Side-chain requirements of a nanobody directed at a PqqD family protein

A surface that mixes oily and polar groups poses a double problem, because a binder must bury the former without leaving the latter short of hydrogen bonds. The site considered here, on a PqqD family protein from the Bacillus cereus group, was of this kind: its strands and loops placed methionine, leucine and tyrosine among serines, amides and carboxylates.

Target sequence: MIIRQNDMVSSTIHDEEVVLLDMSKEIYYGLEGATMLLWNELSDGPVDTIKILEKWKSKYDHSEEEVEHIFSQSLHELTSRDLVVIDT

Starting nanobody: QVQLQESGGGLVQPGGSLRLSCIASGRSISTYAVGWFRQVPGKERTFVSGIGRSIDTTYYVNSVKGRFTISRDRAKNTVYLQMNSLKPEDTAVYYCAANGKTESSPYWGQGTQVTVSS

All structures and binding outcomes were predicted in silico, and none was measured. Each mutant was made from, and compared with, the best design so far, termed the baseline. Residues were numbered sequentially along each chain, without an antibody scheme, and all swaps were in the nanobody. The starting design could not be placed reliably on the target.

(1) Y59A in CDR2 was examined with N99T in CDR3, and the prediction was reduced binding. One swap removed an aromatic ring and the other exchanged an amide for a branched alcohol. Neither design had a dependable binding geometry, and the loss could not be assigned to either swap. Both were discarded.

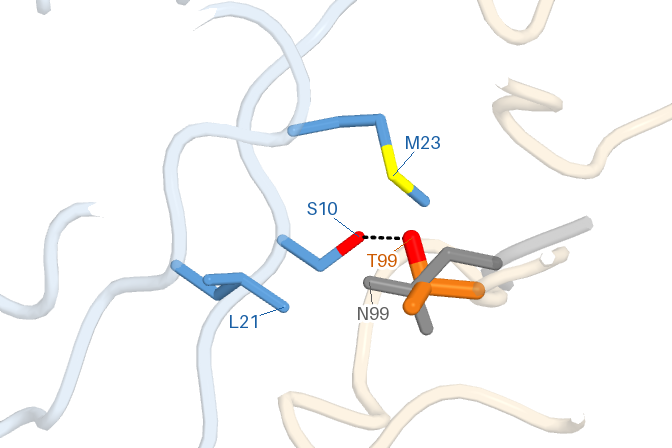
N99T beside target S10, L21 and M23, with the old side chain gray, the new one orange and target residues blue. Throughout, dashed lines are the polar contacts of just the one model drawn; the text counts only contacts that most of the models share.

(2) A33G in CDR1 with Y59R in CDR2 was expected to make binding weaker. The pair deleted a methyl group and put a flexible cation in place of a ring. No trustworthy contacts were available to explain the result, and the baseline stood.

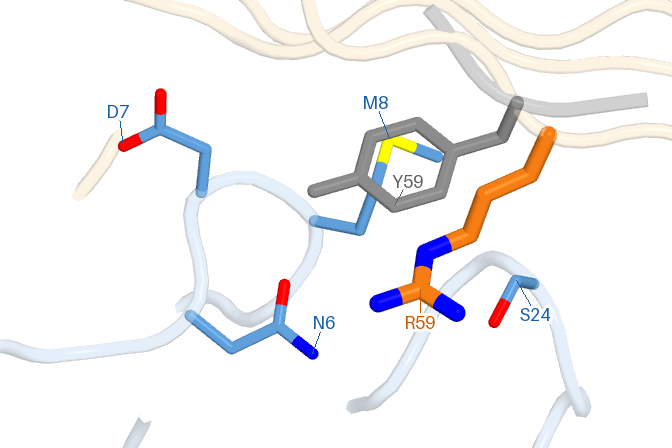
Y59R with target N6, D7, M8 and S24.

(3) In mutant E103D, predicted binding was preserved. This CDR3 swap kept the negative charge while shortening its reach by one methylene. The nanobody's placement remained uncertain, and the mutant was not adopted.

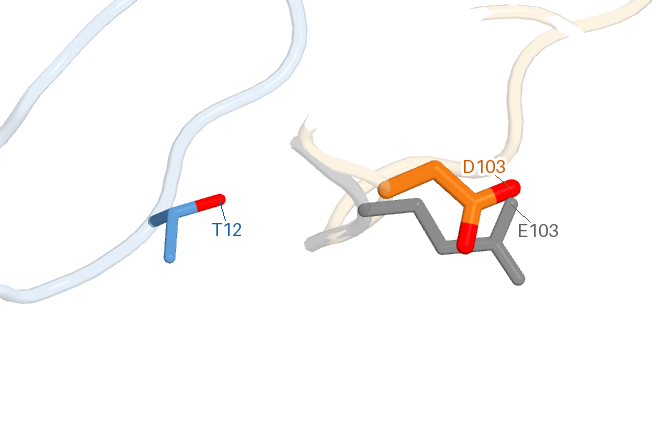
E103D with target T12.

(4) The nanobody bearing S54T was predicted to bind about as well as the baseline. Threonine retained the hydroxyl at this CDR2 position and added a methyl group, but no clear binding mode emerged, so serine stayed.

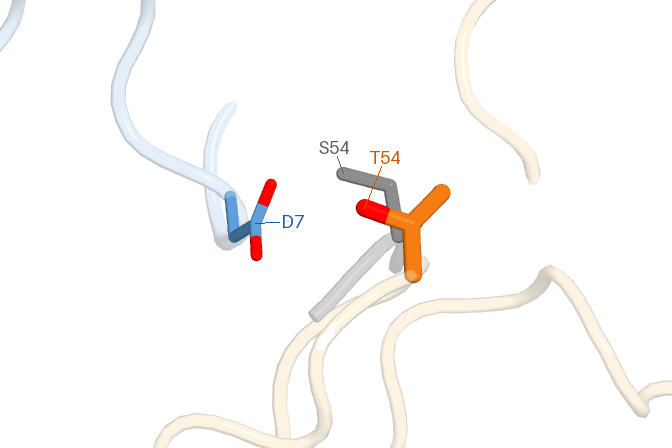
S54T with target D7.

(5) For V34M in CDR1, the prediction was essentially no effect on binding. A branched hydrophobic side chain became a longer, more flexible one, leaving the complex unresolved and the baseline unchanged.

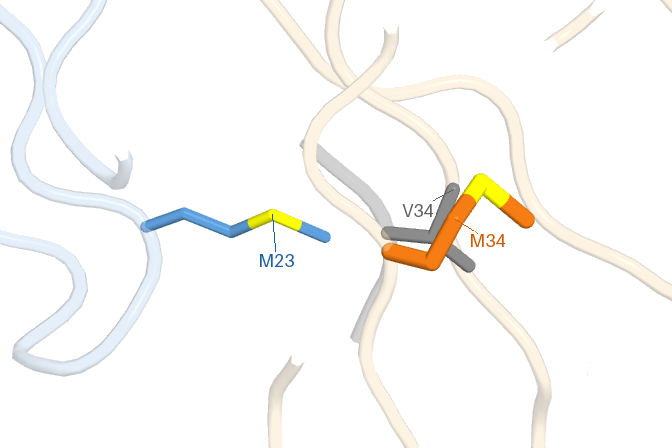
V34M with target M23.

(6) There was reason to expect that G52K in CDR2 with E103L in CDR3 would weaken binding. Both swaps made the nanobody more positive, and lysine added bulk where there had been no side chain. Without a credible complex the cause stayed open, and the pair was dropped.

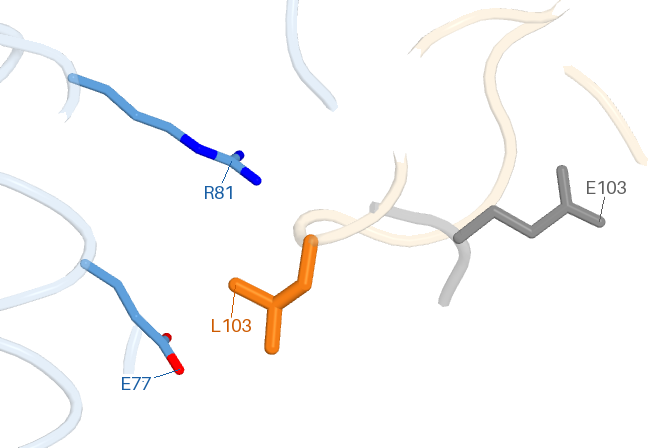
E103L with target E77 and R81, the old binder laid onto the new pose.

(7) In mutant Y59F, computed binding was diminished. Only the hydroxyl of this CDR2 tyrosine was removed, which suggested that the polar tip of the ring mattered, although no partner could be identified in either design. Tyrosine was retained.

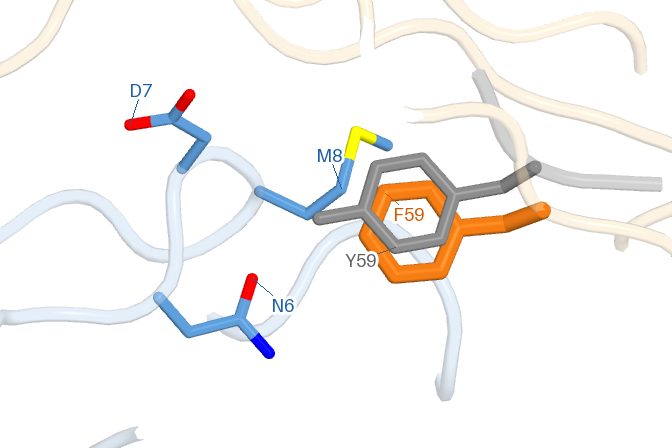
Y59F with target N6, D7 and M8.

(8) The nanobody bearing G50M and I55V, both in CDR2, was predicted to bind less well than the baseline. Methionine added considerable volume, whereas valine removed a little. The structures were too uncertain to show why the pair fared poorly, and neither swap was kept.

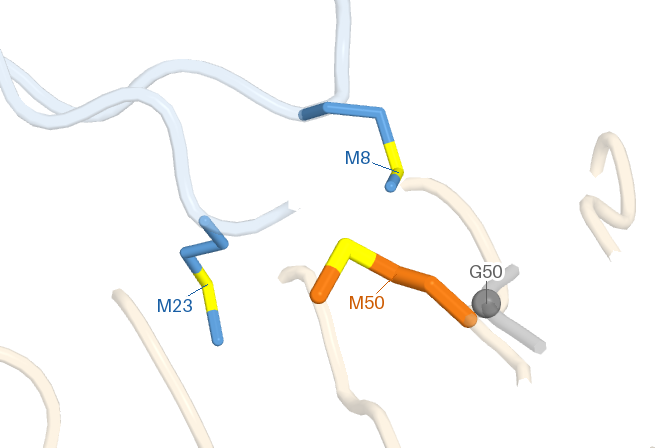
G50M with target M8 and M23.

(9) S54M in CDR2 was examined with S105N in CDR3, and the prediction was little change in binding. Trading two small hydroxyl side chains for a thioether and an amide produced no settled orientation on the target. The baseline remained.

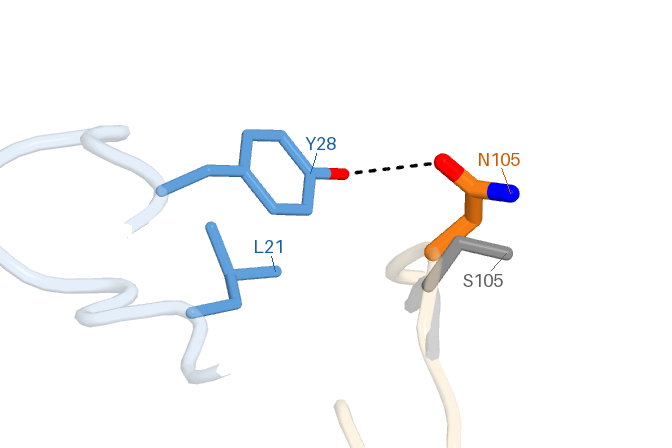
S105N with target L21 and Y28.

(10) I51F was expected to make binding neither stronger nor weaker. This CDR2 position appeared to tolerate an aromatic ring in place of an aliphatic chain, but the interface was still undefined, and the starting design remained the baseline.

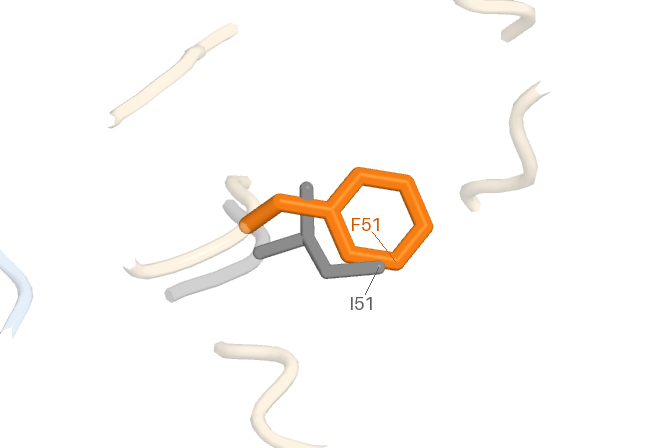
I51F, with no target residue near enough to be drawn.

(11) In mutant N99L, predicted binding was greatly enhanced. With asparagine at this CDR3 position the nanobody had lacked a reliable placement, whereas leucine now rested against target S10, L21 and M23. An amide is costly to bury without hydrogen-bond partners, while the similarly sized leucine needs none, so it probably suited the nonpolar surface of L21 and M23 much better. This mutant became the baseline.

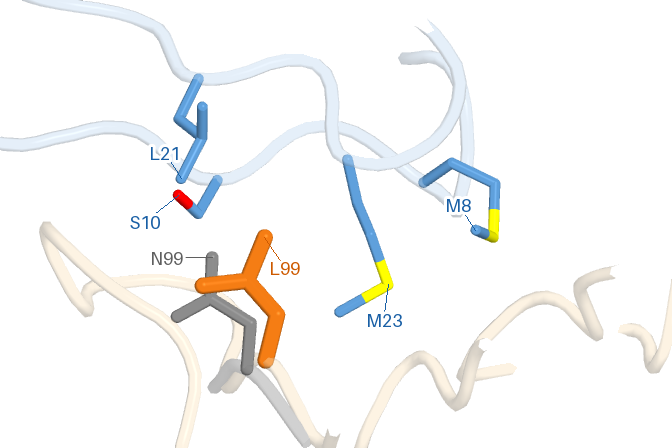
N99L with target M8, S10, L21 and M23.

(12) The nanobody bearing L99P and S105P was predicted to bind far worse than the baseline. Beforehand, L99 had lain against target S10, L21 and M23, and S105 had grazed target L21 and Y28; afterwards, no convincing complex remained. Proline restricts the backbone and lacks an amide hydrogen, so distortion of CDR3 may have compounded the loss of leucine. The two effects were not separated, and the mutant was rejected.

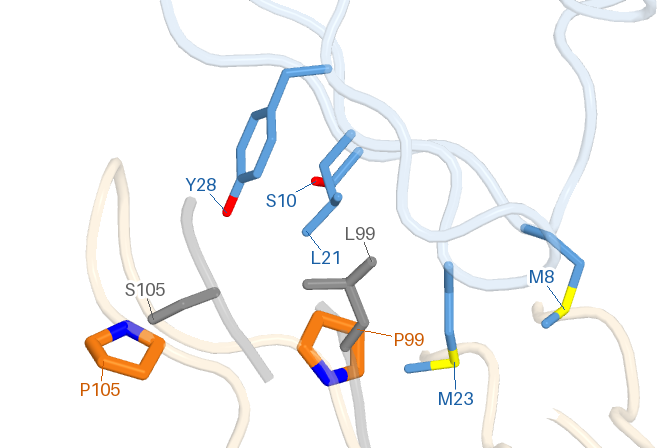
L99P and S105P laid onto the earlier design's pose, with target M8, S10, L21, M23 and Y28.

(13) For I55G in CDR2 with E103D in CDR3, the prediction was improved binding. The backbone of I55 had hydrogen-bonded to target D7, which G55 only brushed, while position 103 kept its backbone hydrogen bond to target S10. Elsewhere, nanobody P106 gained packing against target L21, and nanobody Y59 lost a hydrogen bond to target N6. The loops may have resettled in a way that outweighed the lost bonds. E103D alone had been neutral, but in a design lacking L99, so neither swap could take sole credit. Both entered the baseline.

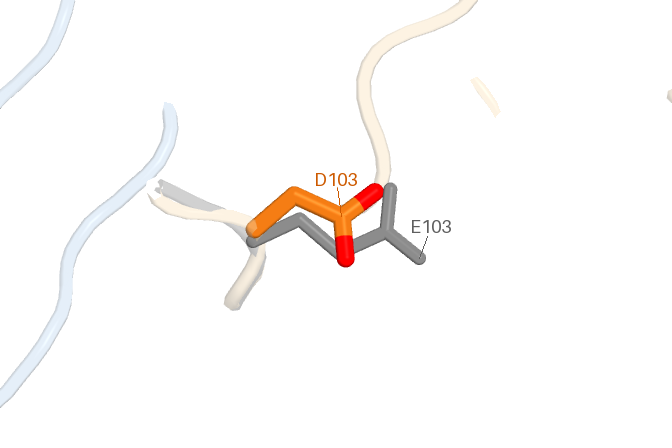
E103D, with no target residue within drawing range.

(14) There was reason to expect that D56G would leave binding about the same. Neither aspartate nor glycine at this CDR2 position touched the target consistently, which fitted a carboxylate contributing little to the interface. The swap was not carried forward.

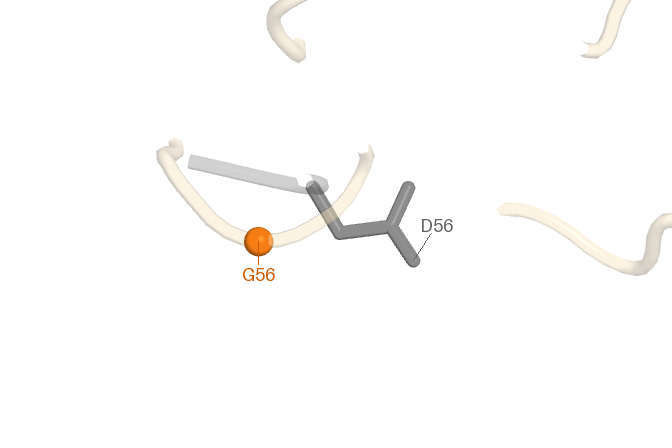
D56G, with no target residue close enough to show.

(15) In mutant A97T, modelled binding was preserved. At the base of CDR3, alanine had made only glancing contact with target M23, whereas threonine packed against it. Nanobody R45 gained a salt bridge to target E26, and nanobody S54 a hydrogen bond to target D7. However, nanobody F37 lost its packing on target M23, as did P106 on target L21 and M23. The gains and losses apparently cancelled, and alanine stayed.

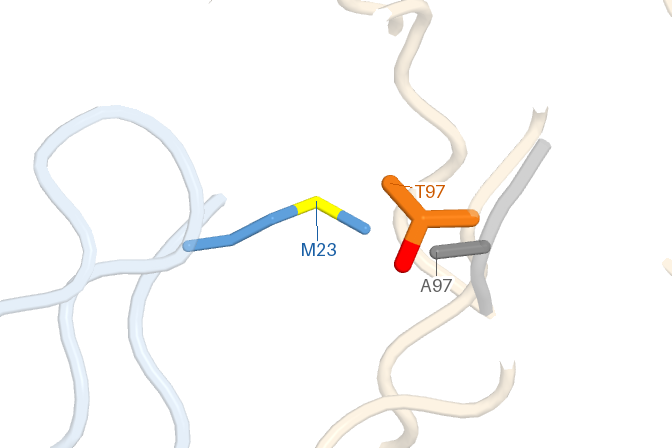
A97T with target M23.

(16) The nanobody bearing A97P was predicted to hold the target far less well than the baseline. Alanine had only skimmed target M23, yet with proline the whole complex became uncertain. Since the larger threonine had been tolerated, disruption of the backbone leading into CDR3 was a likelier cause than bulk. The baseline was kept.

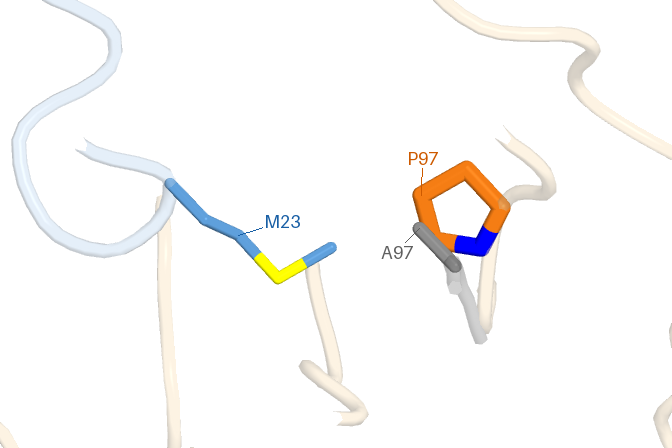
A97P laid onto the earlier design's pose, with target M23.

(17) S28T in CDR1 was examined, and the prediction was enhanced binding. Neither residue made a lasting contact with the target, and elsewhere nanobody P106 lost its packing against target M23. The contacts therefore did not explain the gain, although a branched side chain might have altered the conformation of CDR1. The swap was adopted.

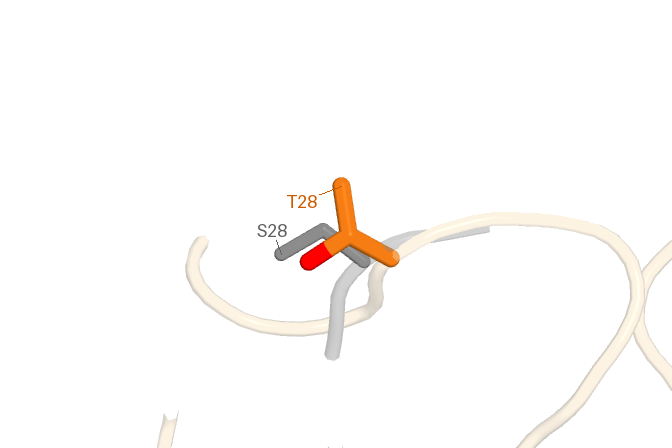
S28T, with no target residue near enough to appear.

The best design combined S28T, I55G, N99L and E103D. It was predicted to bind far better than the starting nanobody, although its interface was modelled with only moderate confidence.

Final nanobody: QVQLQESGGGLVQPGGSLRLSCIASGRTISTYAVGWFRQVPGKERTFVSGIGRSGDTTYYVNSVKGRFTISRDRAKNTVYLQMNSLKPEDTAVYYCAALGKTDSSPYWGQGTQVTVSS

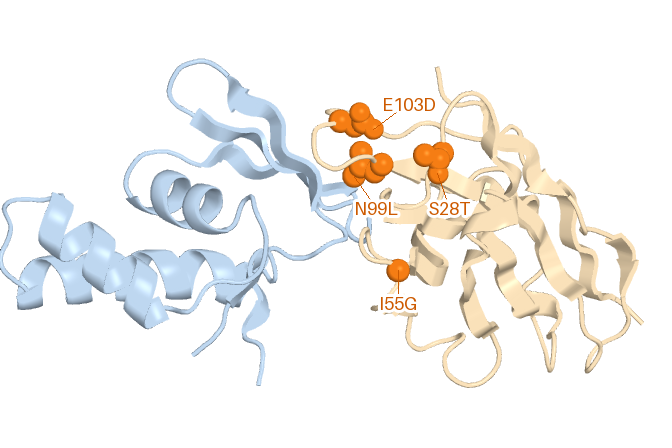
The whole final complex, with the target pale blue, the binder pale orange and side chains differing from the start as orange spheres.

Taken together, the predictions favored a hydrophobic center bordered by hydrogen bonds. The clearest preference was for leucine at nanobody position 99, covering target S10, L21 and M23. Around it, nanobody P106 lay against target L21 and the small A33 against target M8. Framework aromatics extended this surface, F37 meeting target M23 and E26, and F47 meeting target M8 and S24, although neither was varied.

At the polar border, nanobody R53 packed against target D7, paired with it backbone to backbone, and hydrogen-bonded to the main chain of target V9. Nanobody K101 paired likewise with target S11 and bonded to the main chain of target S43. The backbones of D103 and S104 bonded to target S10 and Y28, respectively, which suggested that loop shape mattered there as much as side-chain identity. Position 59 appeared to call for tyrosine, which could both pack against target M8 and hydrogen-bond to target D7; every mutant that replaced it had weaker predicted binding.

The predictions also favored keeping T28 and the pair G55 and D103. They argued against an amide at position 99, against proline at 97 or jointly at 99 and 105, and against counting on new contacts that came at the expense of existing packing on target L21 and M23.